Q: What surface of the target does this binder cover?

A: The target is the protein component of ribonuclease P. The binder covers a hydrophobic patch where a helix meets a sheet, along with neighboring loops and a second helix rich in arginine and lysine.

Q: The target sequence is: MNNKKHIRFSLNKTERLKSRKAINLLFEKGKSLSQYPIKVIWLPQAPEKGLQAGFTVSSRHFKKATHRNRVKRLLRETYRLQKNELKLALQQEGNGLFLFFIYQGVDMPGFAVLYPVMGQLLNRLQKKMHENHQ

The starting design, a 70-residue minibinder with three helices, is: NIKKETLKKMRSILKEYKKWLLEQADWELQDVEDPESEEGEEEMKENDEYIDLAIDTKTIIEMIEEELAQ

What kind of evidence is there?

A: Structures and binding effects alike are computational predictions, not experimental measurements. Each round mutates the working design, meaning the best binder so far, and is compared with it.

Q: Binder Asp48, in helix 3, lies against target Arg68 and forms a salt bridge with it. Does binding survive Asp48 to Trp intact?

A: No, it is predicted to weaken, so Asp48 stays. No reliable pose emerges, but trading a complementary charge for a bulky ring plausibly hurts.

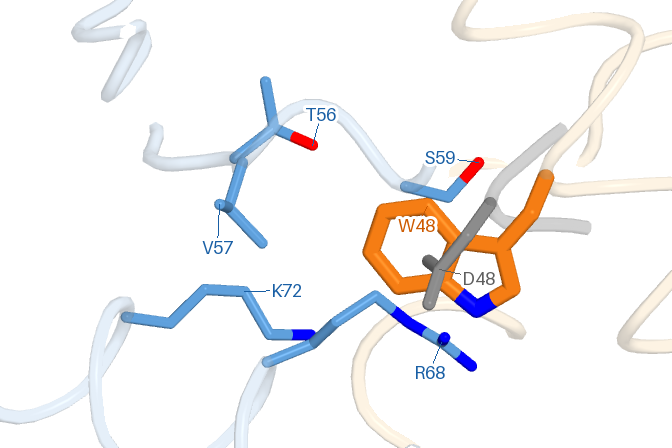
Binder Asp48 to Trp, with the old side chain gray, the new one orange, and target residues, including Arg68 and Lys72, blue. Each close-up shows one of several predicted models, with close polar atoms joined by dashes; a bond that most other predictions lack is treated as absent in the text.

Q: Binder Gln30, in helix 2, only grazes target Phe55, Thr56, Lys72 and Arg76. After Gln30 to Pro, does binding go down?

A: Yes, predicted binding goes down, and the mutation is dropped. The binder's placement is uncertain. Proline lacks a backbone amide hydrogen and may disrupt the helix.

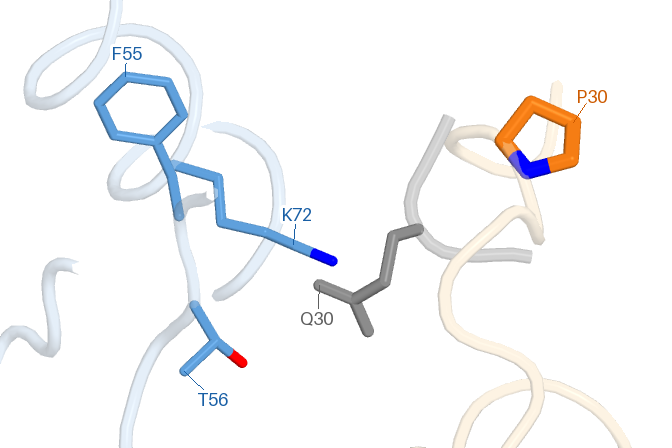
Gln30 to Pro, laid onto the earlier pose, beside target Phe55, Thr56 and Lys72.

Q: Binder Lys58, in helix 3, hydrogen-bonds to the backbone of target Phe27 and Gly30 and rests against Phe27 and Ile41. Is binding better after Lys58 to Glu, or not?

A: It is predicted to be far worse, with no dependable pose, so Lys58 stays. Backbone carbonyls need a hydrogen-bond donor, and glutamate's inability to supply one is a likely reason.

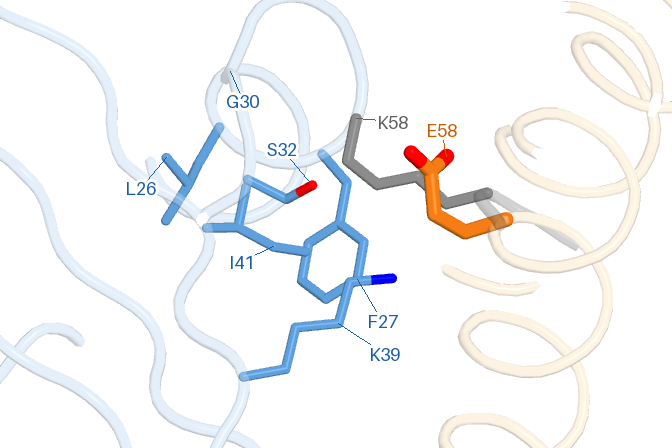
Lys58 to Glu beside target Phe27, Gly30 and Ile41.

Q: Binder Lys18, in helix 1, touches target Phe27 and hydrogen-bonds to its backbone. In helix 3, Asp48 pairs with target Arg68, and Asp56 brushes target Arg60. Does binding survive Lys18 to Glu, Asp48 to Ile and Asp56 to Glu together?

A: It weakens in the prediction, and none is kept. Glu18 still touches target Phe27 but without the hydrogen bond, Ile48 meets target Ser59 instead of Arg68, and Glu56 gains a salt bridge to target Arg60. Losses, including binder Asp31's bridge to target Arg16, may outweigh the gains, though no single mutation can be blamed.

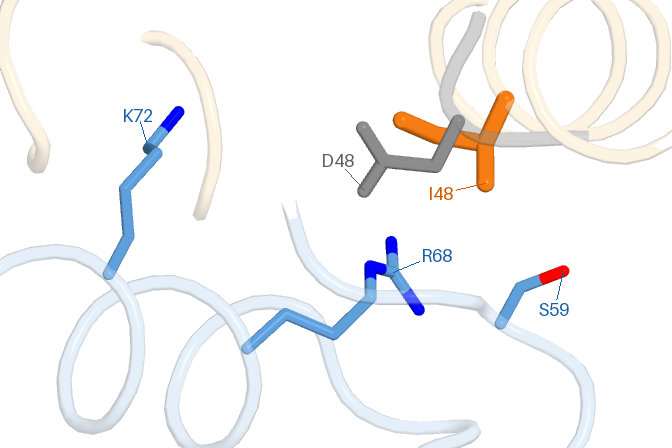
Asp48 to Ile beside target Ser59, Arg68 and Lys72.

Q: Binder Leu22, in helix 1, sits against target Asn24 and Phe27, while its backbone hydrogen-bonds to target Arg20. Does Leu22 to Ser lower binding?

A: Yes, computed binding falls sharply, so Leu22 stays. The pose is unresolved, but serine is probably too small and polar to cover the aromatic ring.

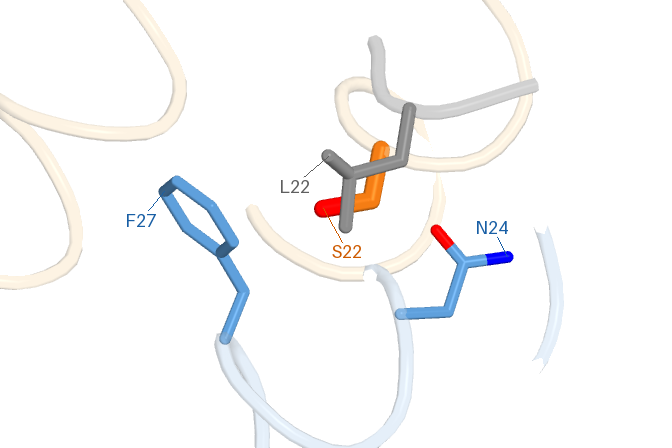
Leu22 to Ser beside target Asn24 and Phe27.

Q: Binder Ala25, in the loop after helix 1, also hydrogen-bonds to target Arg20 through its backbone. Is binding better after Ala25 to Gly, or not?

A: It is predicted to be much worse, and glycine is discarded. No trustworthy pose results. Added flexibility may loosen the turn that presents this backbone to the target.

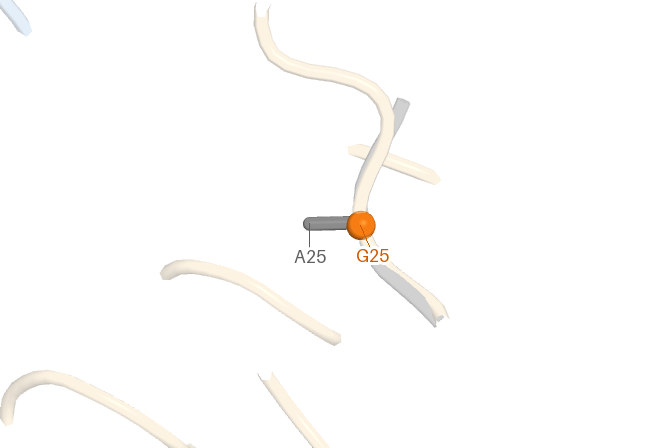
Ala25 to Gly, with no target residue close enough to draw.

Q: Does binding survive Ala25 to Val, at that same backbone contact with target Arg20?

A: Yes, and it is predicted to improve, so Val25 enters the working design. Its backbone bond persists, while binder Glu23 loses its own to target Arg20. The contacts don't explain the gain; perhaps the branched side chain steadies the loop.

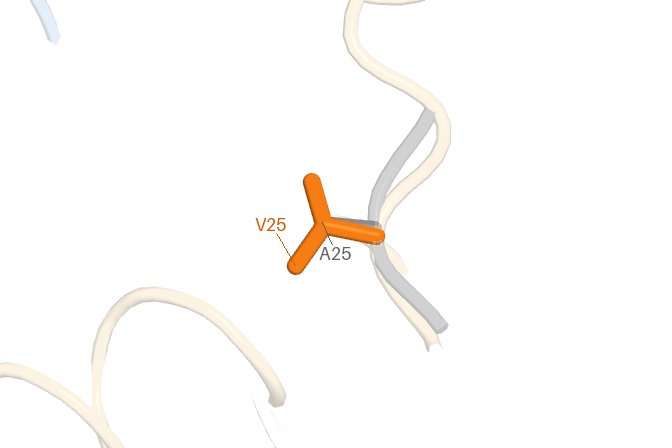
Ala25 to Val, with no target residue near enough to show.

Q: Binder Asp31, in helix 2, forms a salt bridge with target Lys18. In helix 3, Asp48 pairs with target Arg68, and Glu62 hydrogen-bonds to target Ser32. After Asp31 to Glu, Asp48 to Ser and Glu62 to Ser, does binding go down?

A: Yes, modelled binding declines, and all three are dropped. Glu31 touches target Lys18 without a salt bridge, Ser48 scarcely reaches target Arg68, and Ser62 has no stable partner. Binder Glu33 also loses its bridge to target Arg73. The combined loss of polar pairing probably matters on such a basic surface.

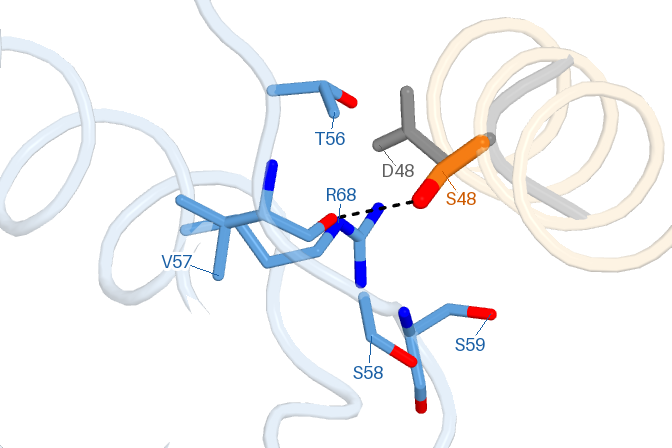
Asp48 to Ser beside target Val57, Ser59 and Arg68.

Q: Binder Gln30 skims target Phe55, Thr56 and Lys72, while binder Lys58 contacts target Phe27, Gly30 and Ile41. Is binding better after Gln30 to His and Lys58 to His, or not?

A: Better, the predictions say, and both are carried forward. His30 settles against target Thr56 and makes a backbone hydrogen bond to target Lys72. His58 preserves lysine's hydrogen bonds and packing, and binder Glu62 engages target Ser32 more fully. Closer contact at position 30 may help, but the two mutations' effects cannot be separated.

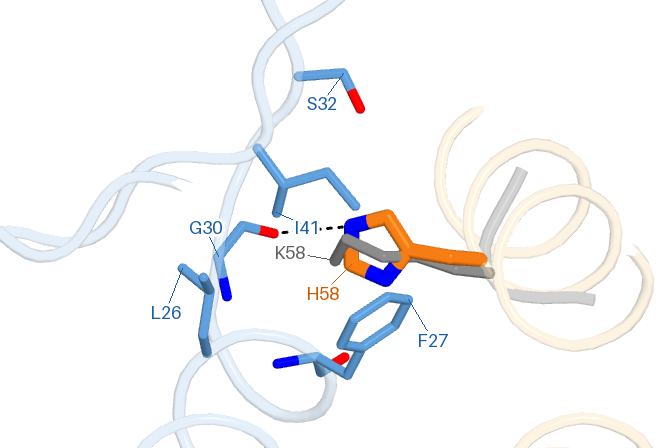
Lys58 to His beside target Phe27, Gly30, Ser32 and Ile41.

Q: In binder helix 3, Ile55 rests on target Phe27 and Ile102, Asp56 now pairs with target Arg60, and His58 bonds to the target backbone while touching Phe27 and Ile41. Does binding come through Ile55 to Leu, Asp56 to Glu and His58 to Leu intact?

A: No, it is predicted to weaken greatly, so the working design stands. Leu55 keeps the same partners, but Glu56 has no lasting contact and Leu58 retains only target Ile41. Losing the salt bridge and histidine's hydrogen bonds is a plausible joint cause.

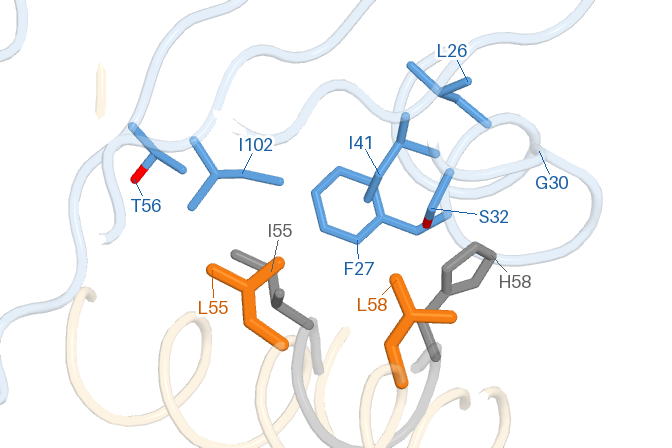
His58 to Leu and Ile55 to Leu beside target Phe27, Gly30, Ile41 and Ile102.

Q: Binder Val25 holds the loop's backbone bond to target Arg20. After Val25 to Glu, does binding drop?

A: Yes, steeply in the prediction, so Val25 stays. Glu25 loses that bond and merely brushes target Lys21. The binder shifts, separating its Trp27 from target Phe100 and its His30 from target Thr56. This suggests that the loop helps position the neighboring helices.

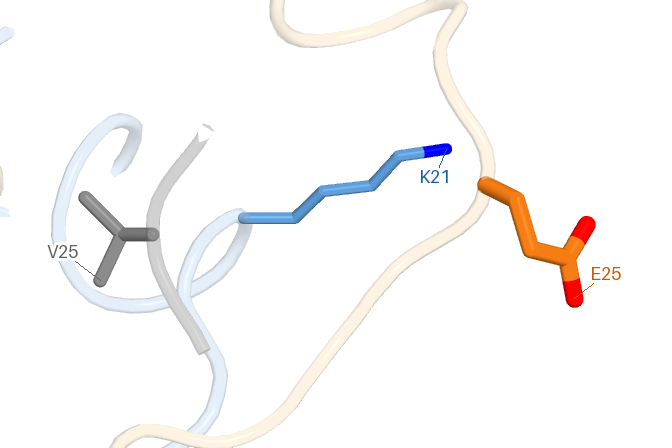
Val25 to Glu near target Lys21, with the old binder laid onto the new pose.

Q: In helix 1, binder Leu22 covers target Phe27 and bonds through its backbone to target Arg20, which binder Glu23 hardly reaches. Is binding better after Leu22 to Ala and Glu23 to Ser, or not?

A: Computed binding is far worse, and neither is kept. Ala22 loses both contacts and just grazes target Asn24, while Ser23 remains marginal. Together with the earlier serine at position 22, this suggests leucine's bulk matters, although Ser23 may contribute.

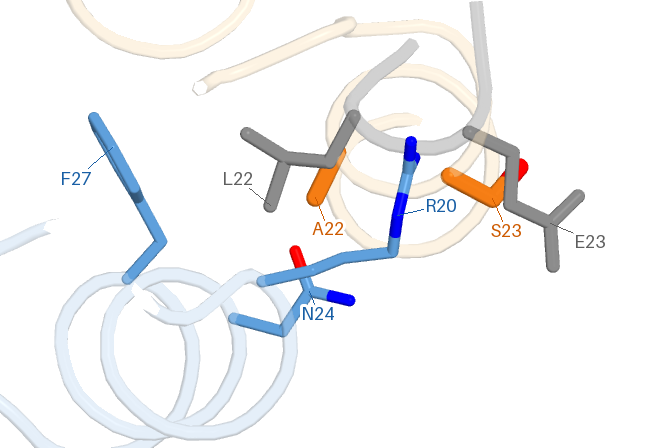
Leu22 to Ala and Glu23 to Ser beside target Arg20, Asn24 and Phe27.

Q: Back at the binder loop that bonds to target Arg20, does binding survive Val25 to Leu intact?

A: No, it is expected to weaken severely, and valine remains. There is no reliable pose to inspect. Hydrophobicity alone seems insufficient, and the turn may need a compact side chain.

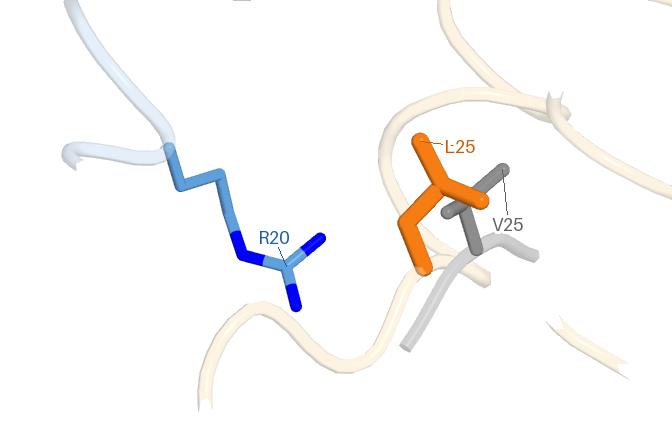
Val25 to Leu near target Arg20.

Q: Binder Lys18 lies on target Phe27 and hydrogen-bonds to its backbone. After Lys18 to Met, does binding go down?

A: No, predicted binding goes up instead, and Met18 joins the working design. It keeps the packing without the hydrogen bond. Binder Leu22 regains contact with target Asn24, and binder Ala54 with target Phe27, although binder His58 loses its bond to that phenylalanine's backbone. An uncharged, hydrophobic side chain probably suits this aromatic patch on a positively charged protein.

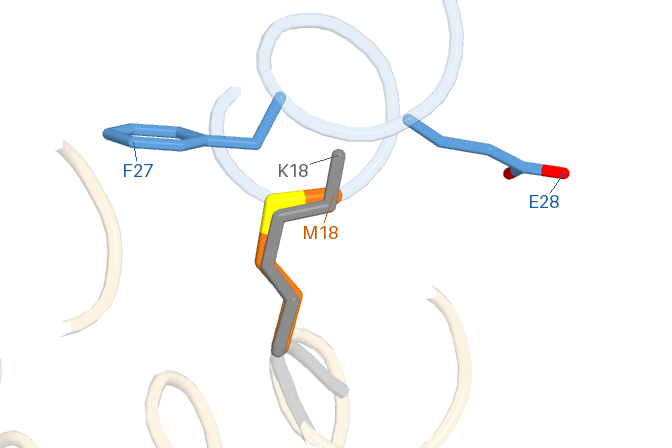
Lys18 to Met beside target Phe27 and Glu28.

Q: In binder helix 3, Ile51 touches target Phe100, Asp52 touches target Ser58 and hydrogen-bonds to Ser59, and Ala54 meets target Phe27. Is binding better after Ile51 to Leu, Asp52 to Glu and Ala54 to Pro, or not?

A: It is modelled as far worse, and the set is discarded. Leu51 adds contact with target Phe27, Pro54 still touches it, and Glu52 adds a salt bridge to target Arg60. Yet the pose shifts, and binder Val25, Trp27 and His30 all lose contacts. Proline may distort the helix, though this round doesn't isolate it.

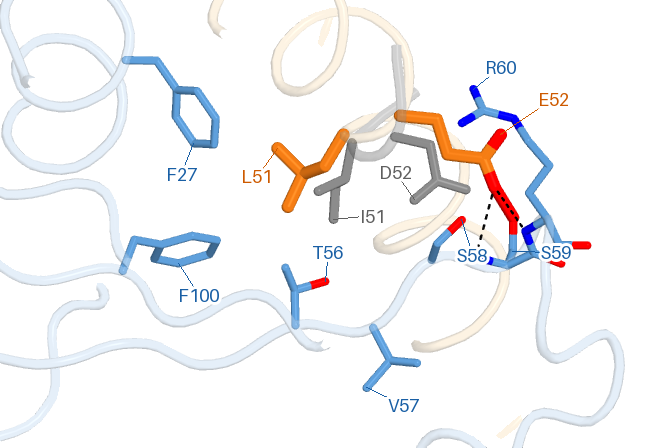
Asp52 to Glu and Ile51 to Leu beside target Phe27, Ser59, Arg60 and Phe100.

Q: Binder Val32, in the loop after helix 2, lightly touches target Asn69. In helix 3, Glu49 skims target Ser59, and Ile55 rests on target Phe27 and Ile102. Does binding survive Val32 to Ala, Glu49 to Asn and Ile55 to Val intact?

A: Yes, and it is predicted to improve, so all three are kept. Their own contacts hardly change. Elsewhere, binder Glu23 gains a salt bridge to target Arg20 and a hydrogen bond to target Asn24, and binder Asp34 bonds to target Asn69, while binder Asp31 and Glu33 lose polar contacts. A subtle resettling may explain the gain, with no mutation individually responsible for certain.

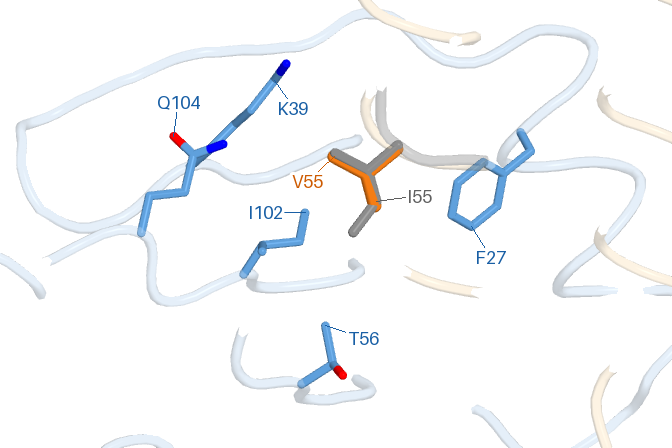
Ile55 to Val beside target Phe27 and Ile102.

Q: Which design comes out best overall?

A: The one carrying Met18, Val25, His30, Ala32, Asn49, Val55 and His58. It is predicted to bind far better than the start, with a confidently modelled interface. Its sequence is: NIKKETLKKMRSILKEYMKWLLEQVDWELHDAEDPESEEGEEEMKENDNYIDLAVDTHTIIEMIEEELAQ

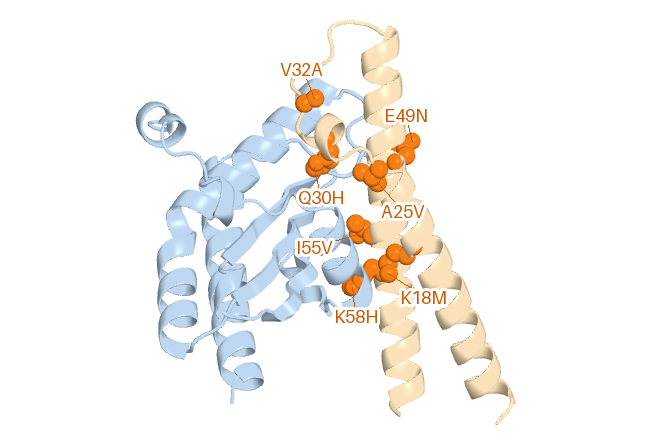
The final complex, with the target pale blue, the binder pale orange, and side chains that differ from the start as orange spheres.

Q: What does this target want from a binder?

A: The predictions favor hydrophobic cover for target Phe27, Phe100 and Ile102, supplied by binder Met18, Leu22, Trp27, Ile51, Ala54 and Val55. Beside that patch, they favor a side chain at binder position 58 that both packs and donates a hydrogen bond, and compact valine at 25, whose backbone meets target Arg20.

Around the rim, the favored design offers polar partners: binder His30 for target Thr56, Asp52 for target Ser59, and Glu62 for target Ser32. Binder Glu23, Asp48 and Asp56 pair with target Arg20, Arg68 and Arg60, respectively.

In the binder, the predictions argue against shrinking Leu22, replacing Asp48, placing glutamate at 58, putting glycine, glutamate or leucine at 25, and introducing proline into the interface helices.